The target is a Streptomyces transporter, or possibly one domain of it. The site an antibody Fv is modeled against spans strands, their adjoining loops and one face of a helix, and it offers arginine side chains, small residues and exposed backbone.

Target sequence: MEYPYVEVQARNTDGSRATVTFQFAGGDLPVSEADIVTAVSERLAAVPGVTGVTATRHHVEQTPL

Starting Fv: VH: EVQLVESGGGLVQPGRSLRLSCTASGFTGPIPLMDWVRQAPGKGLEWVAEITYFNDTIHTEYAESVKGRFTISRDDSKSIVYLQMNSLRTEDTALYYCTRIGVPYGGELSELDLNVWGKGTTVTVSS VL: DIQMTQSPSSVSASVGDRVTITCRASQSVLNLLNWYQQKPGKAPKLLIYKATNLYSGVPSRFSGSGSGTDFTLTISSLQPEDFASYFCQQAKDFTLTFGGGTKVEME

Here is the predicted structure of the unmutated complex.
């Protein structure tokens, strides 16, 4: 997946996991990447047996030498 | 009846190693999620490590305070989860519980609904 | 790591009192917040899972509320067997964190 992207993972008490990956391009609507991460995370946290939800933003940083 | 029993605790000098064992009984298959939680004398609870297993995939997670020093592993043929503790420090002194910090899955009579703790094994690290 | 600030650290109470314990997370943990009871010399026991759900066998005088960063455990009418320590625990981000604990002791 092309950078940057968000990865949201849920872990279930049965040991299984689910992963959602997406890119947030923004736009003219009053909605942020954080709003979308929260909505996805809340939906996953509602799944029976889910014990944890984590979100990670993947990006590239370039540091001058 | 689902039970967890810890063993392998003891008195050791700083810089030494110990391996803790958690023997599980009463489960009807591979244990999908197990954690180690420790409690220093007179103190609160501190999570140490977690191992999960699903469809031949293993994941491990560690507290920052033990990363690089402790390793959690499993042997399903013996229904045992291990905690290998290397480079022990005095601040690792605690009662170590193995536990299934799961939340109810919603199945009737399902072992997945159980939140189970052992009685703990004591580790003392002192000169 | 998500830090959990639990208050008060101790409370003196009598049988029949209403006891309220709070946890604050350094960032949102959604509803992924559990409450445990621990008696001296015993392993912790789960009371409340995912903020509001009563674990099997837990008396209805225990209740949990809150979401996001602020959570409350309430004991509506304290019983003799409720004198114990109570811990909150979050599992957001797959790295678990416990609150510092609240000791409920007889006045």

All structures here are computed, so every effect on binding is a prediction and not a measurement. Numbering runs sequentially along each chain, with antibody residues marked VH or VL and target residues left without a prefix.

The first candidate is VL D93L, at a CDR-L3 aspartate that rests against target T54. Relative to the running best, here the starting Fv, predicted binding deteriorates. The mutant cannot be placed reliably on the target, so its contacts are unknown, but a polar side chain may suit this spot better than leucine.

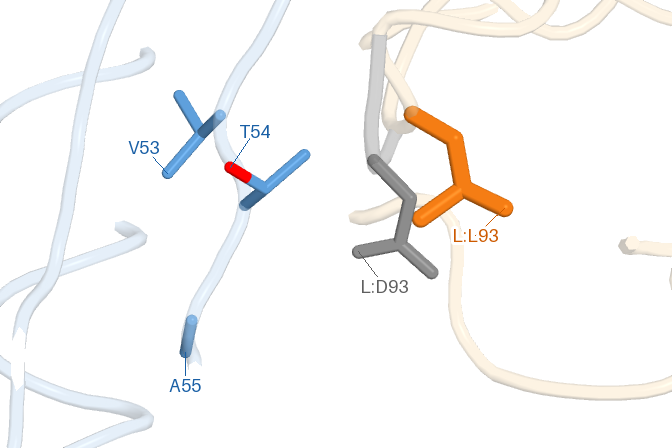
VL D93L beside target V53, T54 and A55, with the old side chain gray, the new one orange and target residues blue. Throughout, dashed lines are the polar contacts of just the one model drawn; the text goes by what most predictions agree on, which may be fewer bonds.

VL K92E reverses the charge of the neighboring lysine, which only grazes target V53 and T54. What it produces in the model is much weaker binding. No trustworthy pose emerges, and so faint an original contact does not explain the size of the loss.

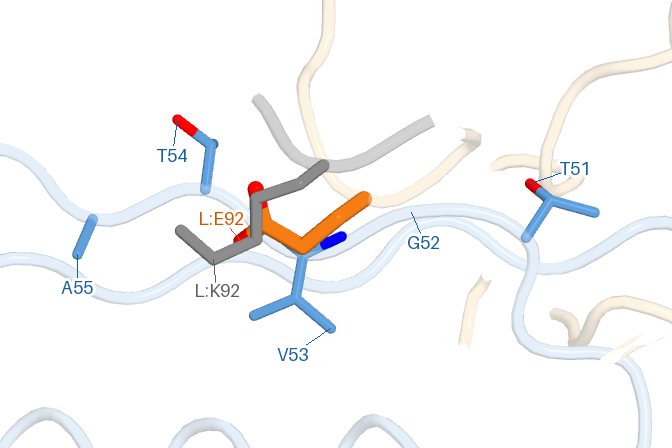
VL K92E, laid onto the earlier design's pose, near target G52, V53 and T54.

VH H59W/Y105L replaces a CDR-H2 histidine lying against target R17 and a CDR-H3 tyrosine that touches N12, T13 and G49 and hydrogen-bonds to D14. With these mutations, the target is expected to find the Fv a looser partner. The new geometry is uncertain. Leucine lacks the tyrosine's hydroxyl and tryptophan may crowd R17, so either could be responsible.

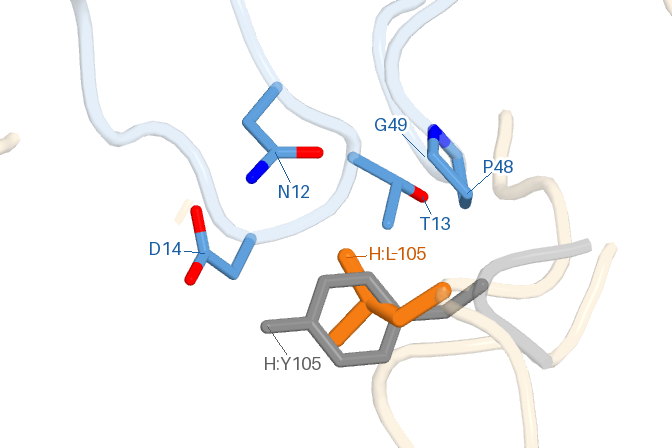
VH Y105L with target N12, T13, D14 and G49.

Next comes VH V103L/VL L30H. The CDR-H3 valine sits on target G49 and T51, and the CDR-L1 leucine on helix residues S41 and A45. Against the running best, computed binding falls sharply. No dependable complex shows why, though extra bulk or polarity may fit poorly against these small residues.

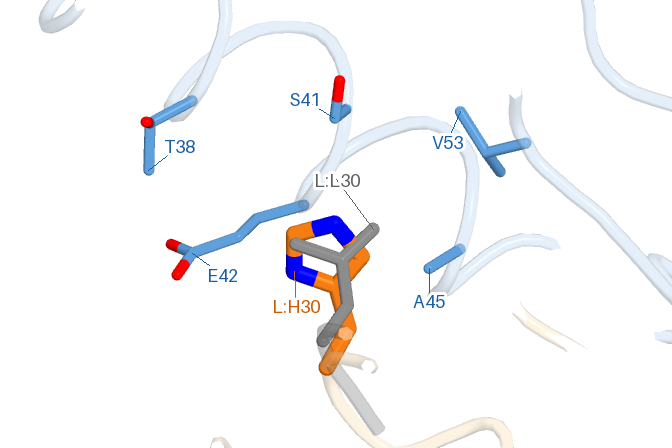
VL L30H with target S41, E42 and A45.

VH R100T/VL L32W changes a CDR-H3 arginine that hydrogen-bonds to target T13, including its backbone, and a CDR-L1 leucine touching A45, G52 and V53. The predicted result is far weaker binding, with no settled pose. Threonine is probably too short to reach as arginine does, and tryptophan may overfill the leucine's space.

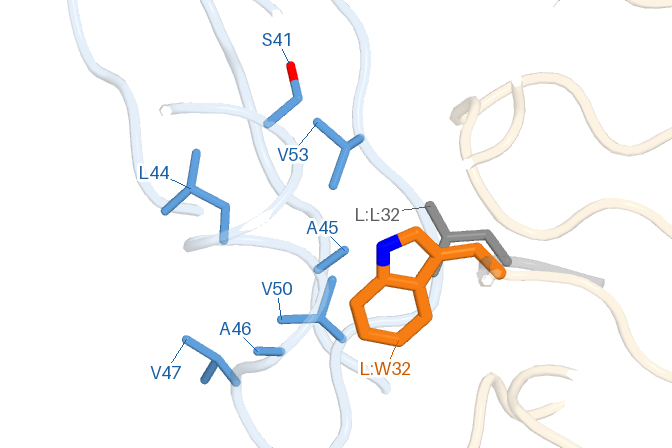
VL L32W, superimposed on the earlier design's pose, with target A45, V50 and V53.

In VH T52I/G102D, both original residues make only glancing contact, the CDR-H2 threonine with target R11 and R17 and the CDR-H3 glycine with T13. The modeled Fv becomes a much looser partner. Its contacts are unresolved, but losing a hydroxyl near the arginines or a glycine's backbone freedom could be costly.

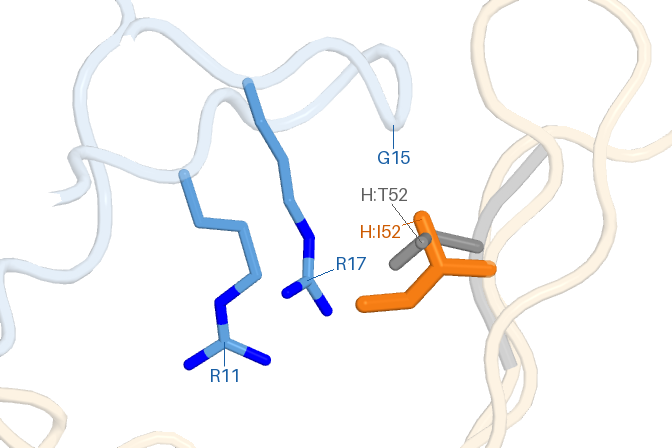
VH T52I with target R11, G15 and R17.

VH E50W/VL F94W places tryptophan in both CDR-H2 and CDR-L3. The glutamate forms a salt bridge with target R11, while the phenylalanine spreads across Q9 to R11, R17 and G52 to T54. Predicted binding deteriorates greatly, and no reliable arrangement is found. Tryptophan cannot form the salt bridge, and its larger ring may also fit poorly on the strands.

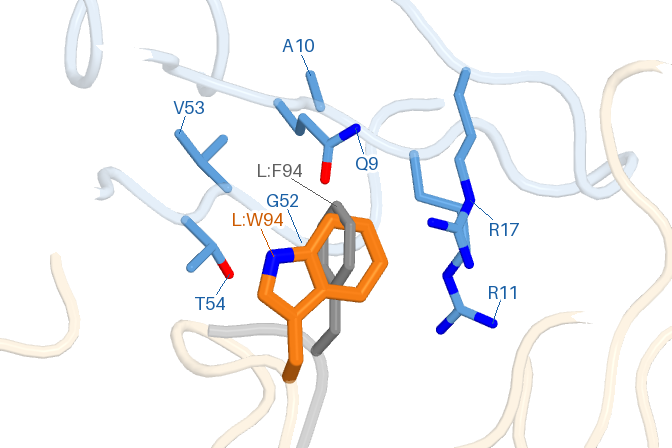
VL F94W among target Q9, R11, R17 and G52 to T54.

VH P104R/VL K50S alters a CDR-H3 proline that brushes target G49 and a CDR-L2 lysine that hydrogen-bonds to the backbone of A45, V47 and V50. The pair yields much weaker computed binding and an uncertain pose. Lysine's charged tip suits the carbonyls exposed at the end of a helix, which serine probably cannot reach. Removing proline may also loosen the loop.

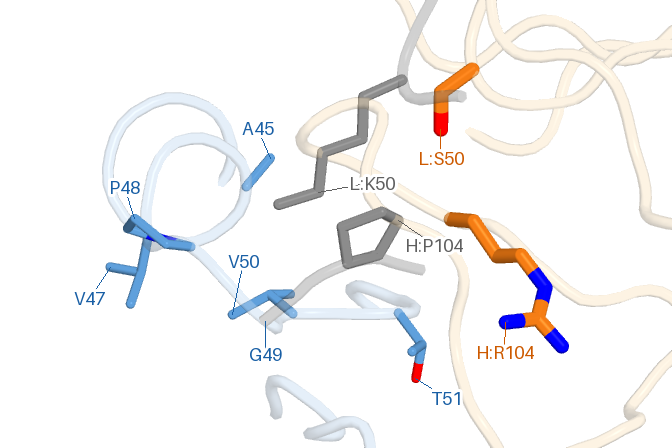
VH P104R/VL K50S with target A45, V47, G49 and V50.

VL K92L returns to the lysine at the edge of target V53 and T54. The target is predicted to find this Fv a looser partner, again without a clear pose. Since leucine costs less than glutamate did, a preference for positive charge here is plausible.

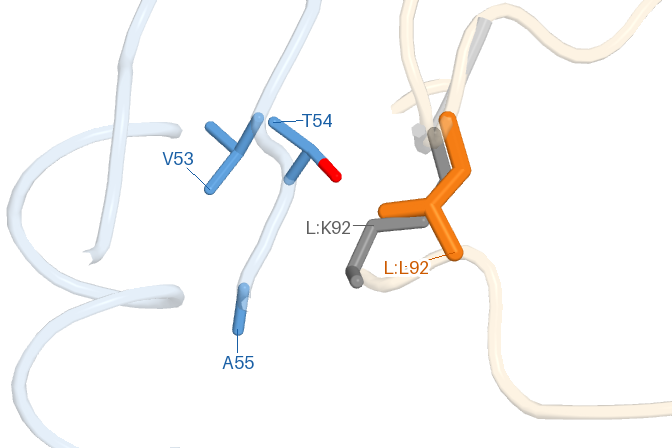
VL K92L with target V53, T54 and A55.

VH H59E/VL D93H changes the histidine on target R17 and the aspartate on T54. Relative to the running best, modeled binding drops steeply. Glutamate might seem a natural partner for R17, but no credible structure supports that pairing, and its effect cannot be separated from that of the VL mutation.

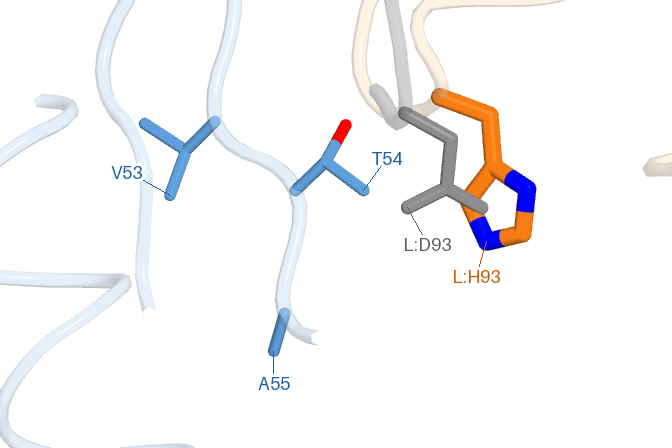
VL D93H with target V53, T54 and A55.

VH E50R/V103N replaces the glutamate paired with target R11 and the valine on G49 and T51. What follows is far weaker predicted binding. The new contacts cannot be assigned, although arginine would likely repel R11, and asparagine gives up the valine's nonpolar surface.

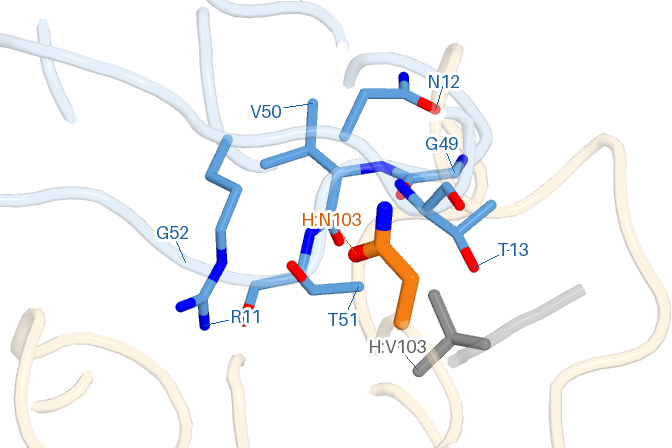
VH V103N, overlaid on the earlier design's pose, with target T13, G49 and T51.

VL K50D/F94Y alters the lysine bonded to the target backbone at the helix end and the phenylalanine lying across the strands. This Fv is expected to be a far looser partner, and its placement is unclear. Aspartate cannot donate the lysine's hydrogen bonds, and the added hydroxyl may be awkward to bury.

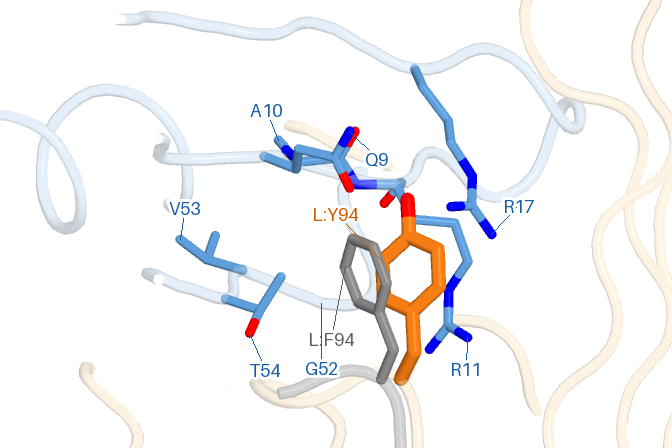
VL F94Y, laid onto the earlier design's pose, with target Q9, R11, G52 and T54.

VL L30R puts arginine where leucine meets target S41 and A45. Computed binding deteriorates severely, leaving no dependable pose. Although the acidic E42 is nearby, this helix face may prefer a compact nonpolar side chain, which would also fit the earlier candidate containing VL L30H.

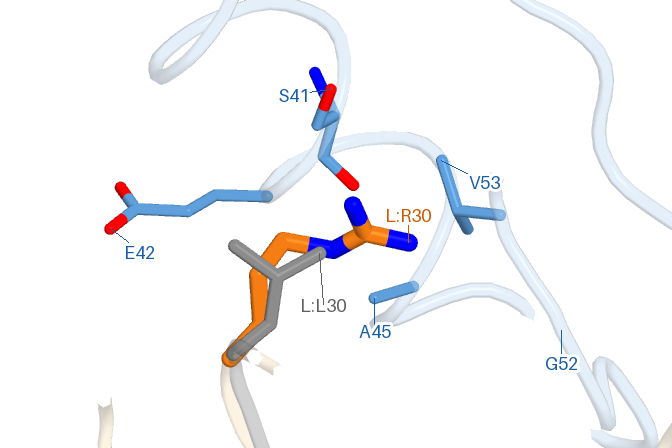
VL L30R, superimposed on the earlier design's pose, with target S41, E42 and A45.

VH F54D/L112H replaces a CDR-H2 phenylalanine on target G15 and S16 and a CDR-H3 leucine on D14. It produces tighter predicted binding and becomes the running best. VH D54 lies against S16 and R17, while VH H112 has no persistent target contact. Elsewhere, VH P104 gains a backbone-to-backbone hydrogen bond with G49 and VH L114 meets T13, but the hydrogen bonds from VH R100 to T13 and VH Y105 to D14 disappear. An acid near R17 may help, as may a resettled CDR-H3, so neither mutation can take the credit alone.

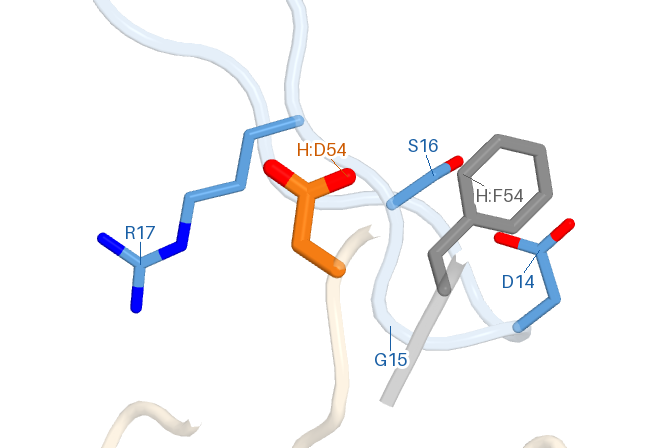
VH F54D with target G15, S16 and R17.

On that background, VL A91I enlarges a CDR-L3 alanine that scarcely reaches target T51 and G52. The target is predicted to find this Fv a tighter partner, and the mutation is kept. Isoleucine rests on T51, and its backbone hydrogen-bonds to that of G52. VL K92 gains a hydrogen bond to the V53 backbone, while VL L32 loses contact with G52, VL F94 loses A10, and VL D93 loses a hydrogen bond to T54. The branched side chain probably fills spare room and helps seat the loop along the strand.

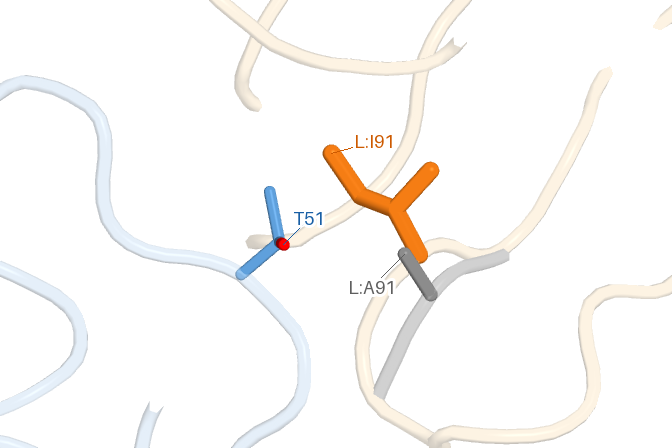
VL A91I with target T51.

VL L32W/K50V changes the leucine now touching target A45 and V53 and the lysine bonded to the backbone of A45 and V47. Compared with the running best, modeled binding worsens greatly, and the pose is unresolved. Valine's side chain cannot make those hydrogen bonds, and tryptophan may again be too large.

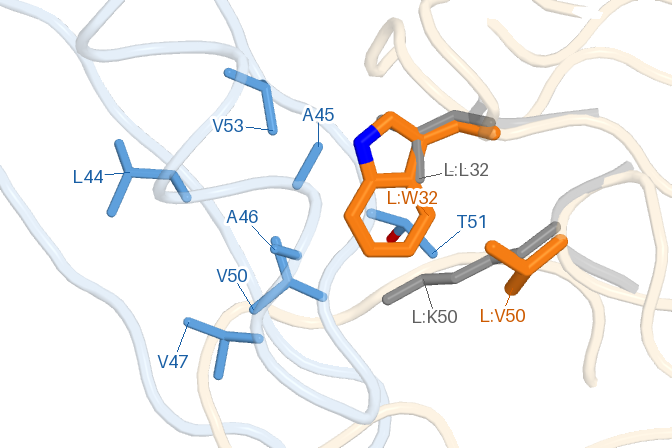
VL L32W/K50V, overlaid on the earlier design's pose, with target A45, V47 and V53.

In VH V103S/VL K92L, the valine being replaced covers target G49 and T51 and hydrogen-bonds through its backbone to T13, while the lysine hydrogen-bonds to the V53 backbone. The outcome is much weaker predicted binding, with no reliable new contacts. VL K92L was already unfavorable alone in the starting Fv, and serine may add a loss of nonpolar packing.

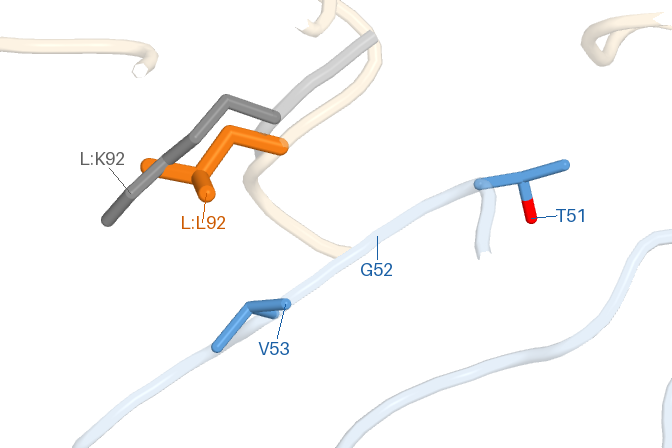
VL K92L with target T51, G52 and V53.

VH E50D/T52S trims the glutamate salt-bridged to target R11 and the threonine that now hydrogen-bonds to R17. With this pair, the Fv is expected to be a tighter partner, and it becomes the running best. Aspartate keeps the salt bridge and serine keeps the hydrogen bond, so these contacts do not explain the gain. Smaller side chains may simply accommodate the arginines better.

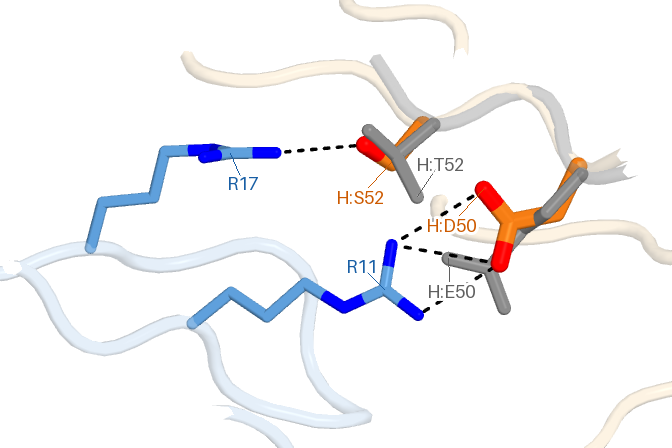
VH E50D/T52S with target R11 and R17.

The best design overall carries VH E50D/T52S/F54D/L112H and VL A91I. Its predicted binding is far better than that of the starting Fv, though confidence in the modeled interface is only moderate.

Final Fv: VH: EVQLVESGGGLVQPGRSLRLSCTASGFTGPIPLMDWVRQAPGKGLEWVADISYDNDTIHTEYAESVKGRFTISRDDSKSIVYLQMNSLRTEDTALYYCTRIGVPYGGELSEHDLNVWGKGTTVTVSS VL: DIQMTQSPSSVSASVGDRVTITCRASQSVLNLLNWYQQKPGKAPKLLIYKATNLYSGVPSRFSGSGSGTDFTLTISSLQPEDFASYFCQQIKDFTLTFGGGTKVEME

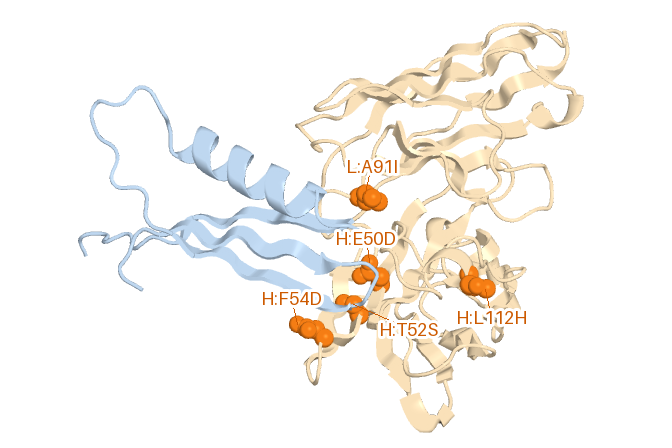
The whole final complex, with the target pale blue, the Fv pale orange and side chains that differ from the start as orange spheres.

The predictions favor a binder that meets target R11 and R17 with short acidic or polar side chains: VH D50 for the salt bridge, VH S52 for a hydrogen bond and VH D54 alongside R17, supported by VH H59. On the target loops, VH R100 and the backbones of VH V103 and VH P104 supply hydrogen bonds, while VH P32 and VH Y105 lie against D14. Along the strands and helix, they favor fitted nonpolar side chains, with VL I91 and VH V103 on T51, VL F94 across the strands, and VL L30 and VL L32 on the helix. They also favor keeping VL K50 and VL K92, which engage exposed target backbone.

The clearest things to avoid, each predicted to weaken binding on its own, are arginine in place of VL L30, glutamate or leucine in place of VL K92, and leucine in place of VL D93. Adding tryptophan at the interface, removing the acid facing R11, and replacing VL K50 or VH V103 also look unfavorable, though that evidence comes only from paired mutations.